# Nanobody substitutions at the interface with FCGBP

The target is human IgGFc-binding protein (FCGBP).

Target sequence: AECQAWGDPHYVTLDGHRFNFQGTCEYLLSAPCHGPPLGAENFTVTVANEHRGSQAVSYTRSVTLQIYNHSLTLSARWPRKLQVDGVFVTLPFQLDSLLHAHLSGADVVVTTTSGLSLAFDGDSFVRLRVPAAYAGSLCGLCGNYNQDPADDLKAVGGKPAGWQVGGAQGCGECVSKPCPSPCT

Starting nanobody, numbered sequentially along the chain: EVQLLESGGGEVQPGGSLRLSCAASGFRFDWYAINWYRQAPGKQREWVSVITKEGKTYYAESVKGRFTISRDNAKNTLYLQMSSLRAEDTAVYYCARDLTEFYDVKYWGQGTLVTVKP

Co-folded model of the target and the binder:
């Protein structure tokens, strides 16, 4: 299954639930929050969002995959580039037999032997593919991966801001008055 | 290649009306909020209005009630209907998806001049 964030931003979860969310903090996109299934690799994917001209909407600025005790970051601030553990690497990139990263058009694509695939177009479009082995074990903006779209935000009471994992003080609040868009 | 091309500017008397257009190409227009900005001579660029993907609209206080933003996603076109124009509305008007300092790709246009005669 594939989770997507695109535009200003629109989300589709691993279960097909669609929602909009205009927060500007750092959020959990997907992780096995109670540990991975037996034999599956642990991972965490986070996004950091920003305004880009008006306060009515936000965009995905960067996405970070933590897996195999490494941190891989893709960002709109440096399109078509990849940082591994804070250091830019040459694409295509191979980390032993564990993962591979390459360019595909505007996208940087990271694929892992655990079966994850993460793509970011250097602008706003994030795609995360997660193997079926993780079904039922996930949490975050991408939902719980149980084939029921209706419960994907239940753990945060229907409020995507509940998946905040970082960001400056006040990043998820309306800071202007009147607020030009709903802050969630 | 990304392009945003503004048109419809010109000279107008105080109290008059103009309709600006912005033709967009090279990106998924219907995925994004699109803004109007303006810049008067010797002043900083000023946000004017935004319309979201869903059609929700917001306006700067200085233009609220006089300007109407709209979009036609089938034509990849953004509009700004301006009425009750005043001398202080004189500016170059820009449409923009975003204004990022770090992109190689420019998501704003060259602008169209609106002059409201004194």

All structures here are computer models of the target with its binder, and every binding outcome is a prediction drawn from them, not a measurement.

## CDR2 and CDR3

The first mutant, V50S/K56L in the binder's CDR2, is predicted to weaken binding relative to the starting design. It trades a hydrophobic valine for a small polar serine, and a charged lysine for leucine. Neither the start nor the mutant can be placed reliably on the target, so there are no contacts to explain the difference. The start remains the parent, the best design so far and the basis for the next mutant.

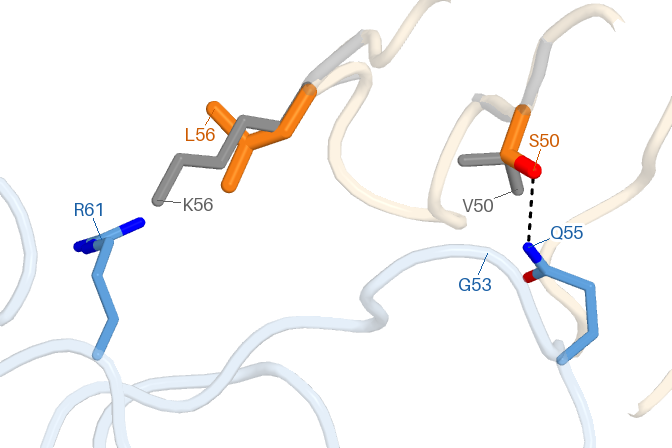
V50S/K56L near target G53, Q55 and R61, with the parent overlaid on the mutant's pose, old side chains in gray, new ones in orange and target residues in blue. Here and below, any dashes link polar atoms that lie close in one sampled model; the text follows the consensus of the predictions, so the two can differ.

With V50T/T100R, one substitution in CDR2 and one in CDR3, predicted binding is greatly improved. The nanobody now takes up a defined position on the target. Its T50 hydrogen-bonds to target S54 and rests against A56, a pairing suited to threonine's hydroxyl and methyl groups. Binder R100 forms a salt bridge with target D123 and lies along target R52, despite their shared positive charge. Both new residues make plausible contacts, but they arrive together, so neither can take the credit alone. This mutant becomes the parent.

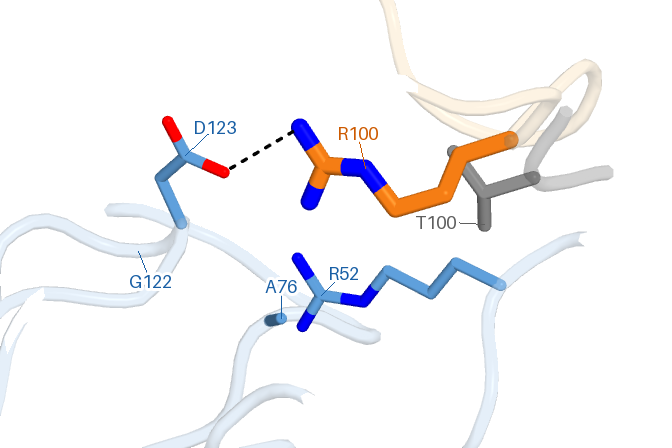
The T100R substitution with target R52, A76, G122 and D123.

D98V, in CDR3, is predicted to be very harmful. In the parent, binder D98 sits against target R52 and close to the like-charged target D123. Valine removes that possible repulsion, yet the complex no longer has a dependable arrangement. The aspartate may help balance the nearby arginines or hold CDR3 in shape, though the contacts do not settle this. D98 stays.

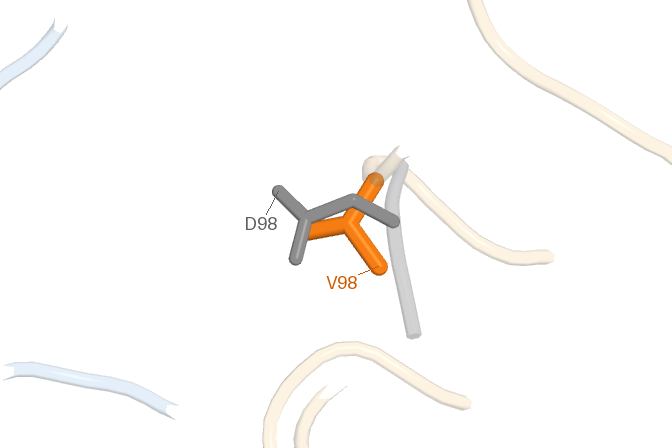
D98V with the parent overlaid on the mutant's pose and no target residue near enough to draw.

## Across the CDR loops

Introducing A33K in CDR1 is predicted to weaken binding sharply. The parent's alanine touches target V57 and uses its backbone to hydrogen-bond with target D8, whereas the mutant's placement is uncertain. A lysine near an aspartate might look attractive, but where the backbone comes this close to the target there is probably little room for a long, charged side chain. The parent keeps A33.

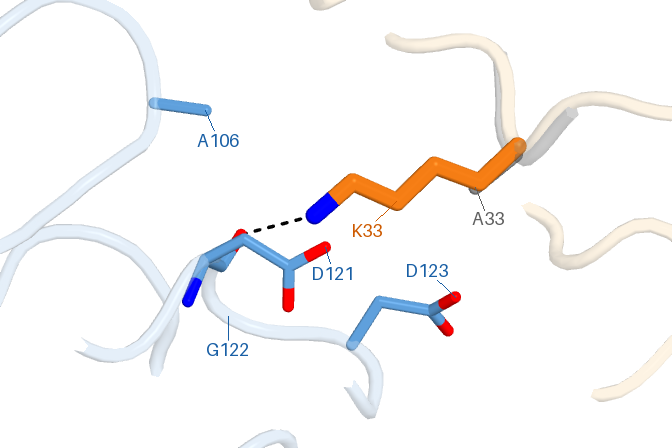
A33K with target A106, D121, G122 and D123, the parent superimposed on the mutant's pose.

For the CDR2 substitution E54W, predicted binding is greatly reduced. Binder E54 hydrogen-bonds to target N20, and with tryptophan there the model finds no trustworthy binding mode. An indole cannot accept a hydrogen bond as a carboxylate does, and it is much bulkier, so either lost polar pairing or crowding could be responsible. E54 is retained.

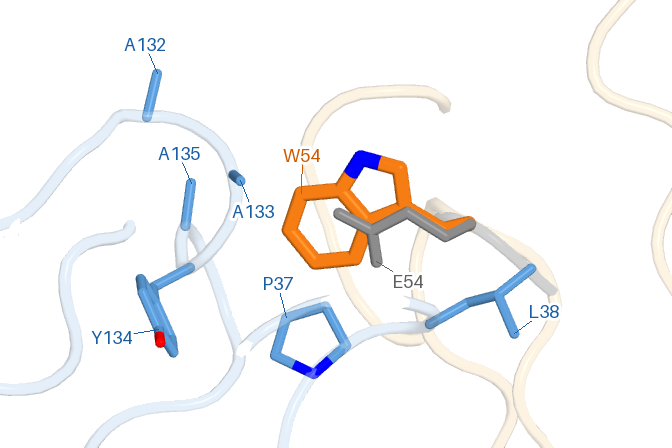
E54W with target P37, L38 and A132 through A135, the parent superimposed on the mutant's pose.

F102S, in CDR3, is predicted to be harmless, leaving binding about level with the parent. The phenylalanine only grazes target R77, and the serine makes similarly faint contact with target A76. Next door, binder Y103 exchanges a hydrogen bond to target E50 for bonds to the backbone of target R77 and W78, while binder Y58 meets target P178. The phenyl ring apparently contributes little, or these shifts make up for its loss. The substitution is not carried forward.

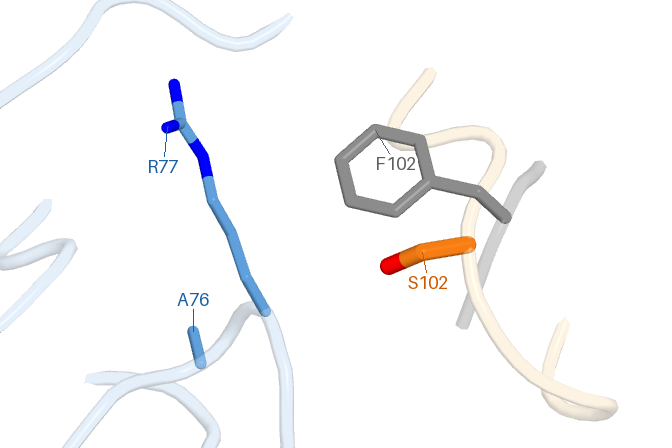
F102S beside target A76 and R77.

## CDR2 near target D8 and H10

Predicted binding is essentially unchanged by K53N. The parent's lysine leans against target H10, and asparagine keeps that contact while adding a hydrogen bond to the same histidine. Elsewhere, binder Y32 gains a hydrogen bond to target D123, binder T50 settles against target S54, and a backbone hydrogen bond to target Y59 passes from binder R97 to A33. The added contacts bring no clear predicted benefit, so the parent stands.

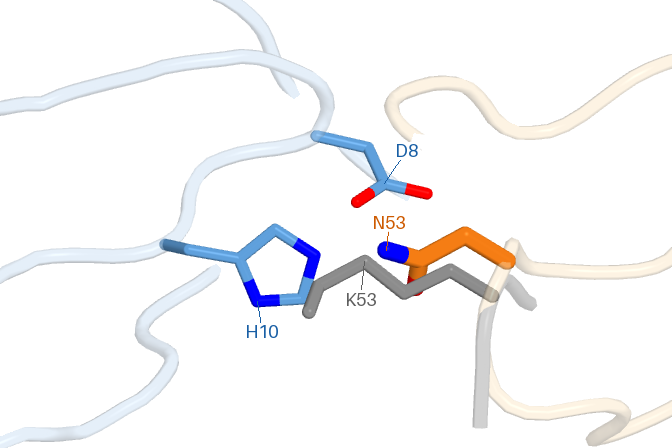
K53N with target D8 and H10.

K53S, at the same position, is predicted to strengthen binding. Serine hydrogen-bonds to target H10 and also engages target D8 through both its side chain and its backbone. In CDR1, binder W31 gains a backbone-to-backbone bond with D8, and binder Y32 bonds to target D123 and contacts S124. Binder Y37 loses its contact with target G53, and binder R97 its backbone bond to target Y59.

Bonds to target H10 and D123 also appear with asparagine, so the new links to D8 are the likelier source of the gain. The shorter side chain may let both loops approach that aspartate. K53S joins the parent.

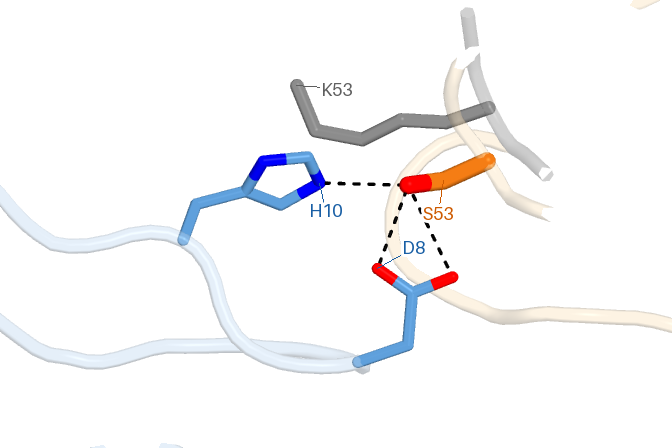
K53S with target D8 and H10.

One residue earlier, T52H is predicted to weaken binding severely. Threonine simply rests on target V57. Histidine keeps that contact, presses against target D8, and hydrogen-bonds to D8 and target Q22. Binder Y37, W47 and Y58 also pick up contacts with target G53, P182 and S181, respectively. These gains do not explain the result. The larger ring may strain the fit around D8, and a busier modelled interface is not necessarily a better one. T52 stays.

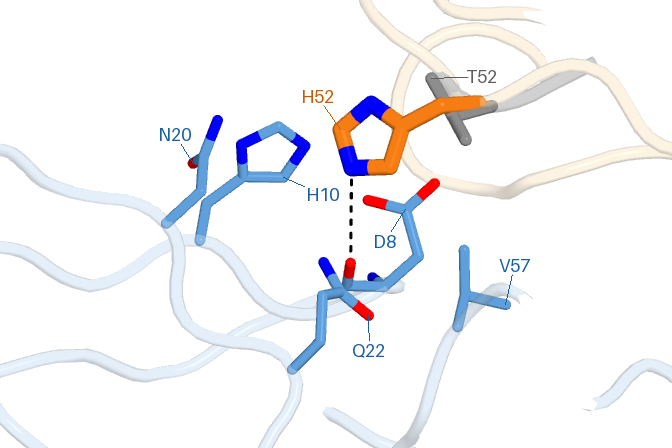
T52H among target D8, H10, N20, Q22 and V57.

## CDR1 and CDR3 side chains

The CDR1 mutant W31L shows a large reduction in predicted binding. Tryptophan lies against two target aromatics, W6 and F125, while its backbone bonds to that of target D8. Leucine retains only the W6 contact, and neighbouring binder Y32 loses its hold on target D123 and S124. New contacts from binder Y37 to target G53, and a salt bridge from binder R100 to target E50, do not compensate. Leucine is hydrophobic but seems too small to span both rings. The parent keeps W31.

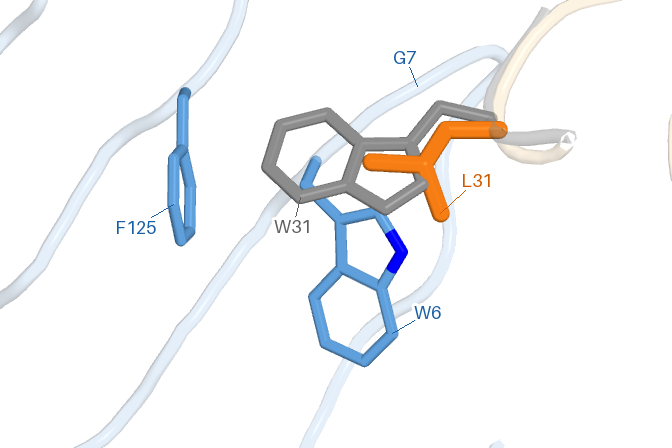
W31L with target W6, G7 and F125.

In CDR3, F102Y is predicted to be helpful. Where phenylalanine only brushes target R77, tyrosine hydrogen-bonds to target E50 and fits against E50, A76 and R77. The added hydroxyl probably anchors the ring on this partly charged surface. That reading fits the neutral result for F102S: serine offers a hydroxyl without the reach, and phenylalanine the reach without a hydroxyl. This mutant is the new parent.

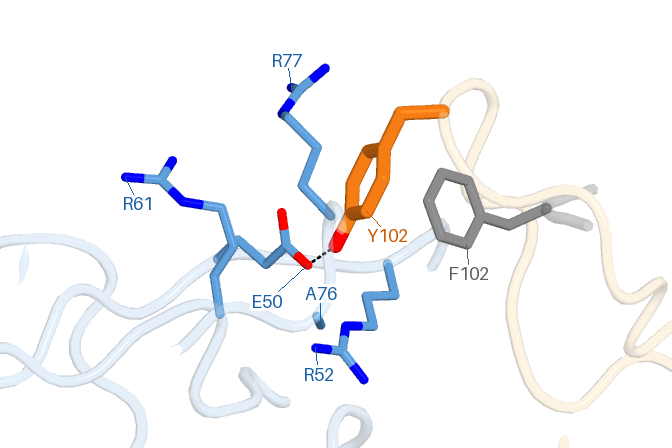
F102Y with target E50, R52, R61, A76 and R77, the earlier parent overlaid on the mutant's pose.

Predicted binding is reduced by L99W, also in CDR3. The leucine pairs its backbone with that of target R52 and sits against target G53. Tryptophan loses both interactions and only skims R52. The disturbance extends along the loop, as binder R100 switches its salt bridge from target D123 to E50 and binder Y102 loses its contacts with E50. The bulky ring likely pushes CDR3 out of alignment with the target loop. L99 is retained.

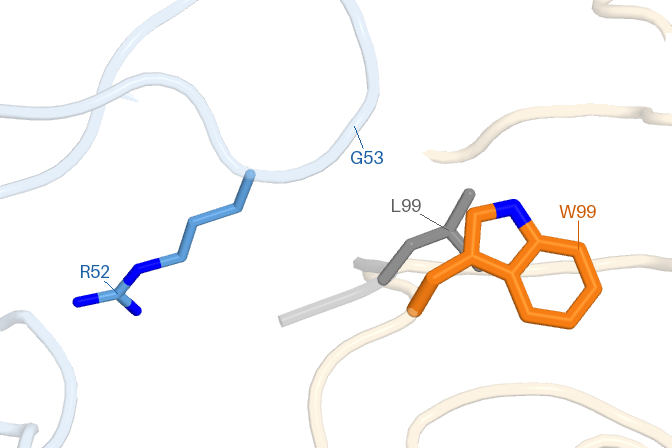
L99W beside target R52 and G53.

Back in CDR1, W31K is predicted to be strongly harmful. Like leucine, lysine contacts target W6 but gives up F125 and the backbone bond to D8. Binder Y32, A33 and T52 also lose interactions with target S124, Y59 and V57, respectively, while binder Y37 gains contact with target G53 and binder Y58 with target V175. A hydrophobic and a charged replacement lose the same local contacts, which suggests that the broad, flat indole is what matters. W31 stays.

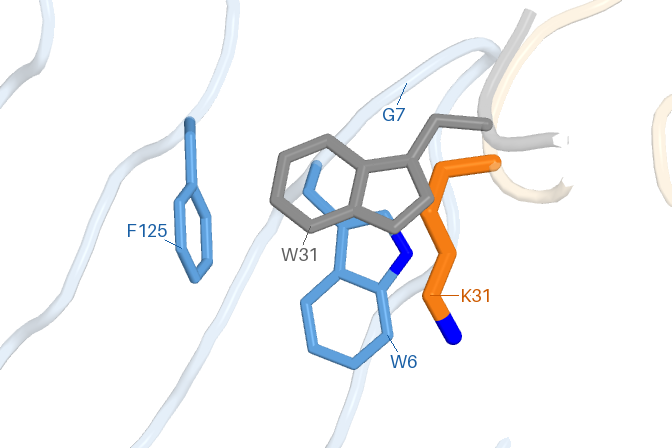
W31K with target W6, G7 and F125.

The CDR3 substitution R100Y is predicted to weaken binding. Tyrosine still lies along target R52, avoids the like-charge pairing and adds a hydrogen bond to the backbone of target H51, but it cannot form the salt bridge with target D123. Among other shifts, binder D98 gains a salt bridge with R52, while binder Y102 no longer nestles against target E50. Pairing with D123 appears to be worth more than the cost of placing two arginines close together, and the parent keeps R100.

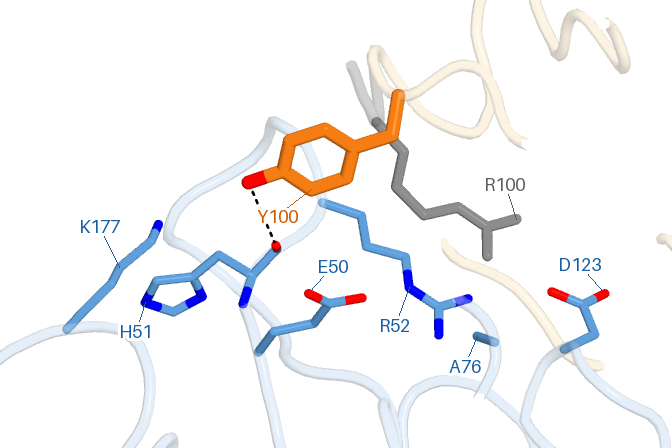
R100Y with target E50, H51, R52, A76, D123 and K177.

## The whole interface

The best design overall carries V50T/K53S/T100R/F102Y. Its predicted binding is greatly improved over the start, and its interface is modelled with confidence.

Final sequence: EVQLLESGGGEVQPGGSLRLSCAASGFRFDWYAINWYRQAPGKQREWVSTITSEGKTYYAESVKGRFTISRDNAKNTLYLQMSSLRAEDTAVYYCARDLREYYDVKYWGQGTLVTVKP

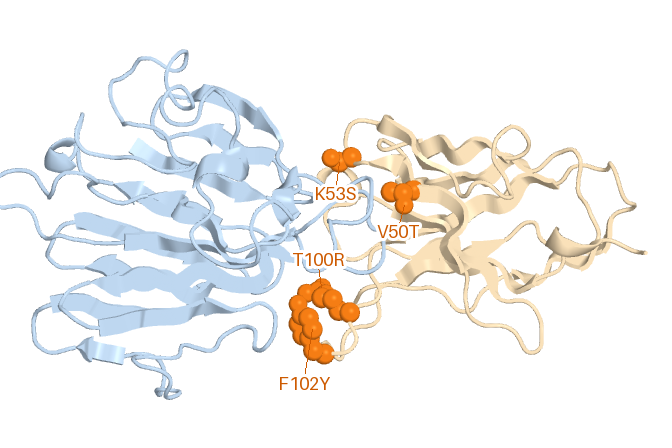
The final complex, with the target in pale blue, the binder in pale orange and the side chains that differ from the start as orange spheres.

The predictions favor a binder that covers target W6 and F125 with a tryptophan at position 31 and approaches target D8, H10 and V57 with small residues: alanine at 33, threonine at 52 and a hydrogen-bonding serine at 53. Glutamate at binder position 54 supplies a polar partner for target N20. Threonine at 50 suits target S54 and A56, although its own contribution is never isolated.

In CDR3, the models favor aspartate at 98 and leucine at 99 against the target's R52 loop, arginine at 100 to pair with target D123, and tyrosine at 102 to reach target E50. They disfavor replacing the binder's W31 with leucine or lysine, trading the charged residues at 54, 98 or 100 for hydrophobic or aromatic ones, and adding bulk at 33, 52 or 99, even where the larger side chain offers new contacts.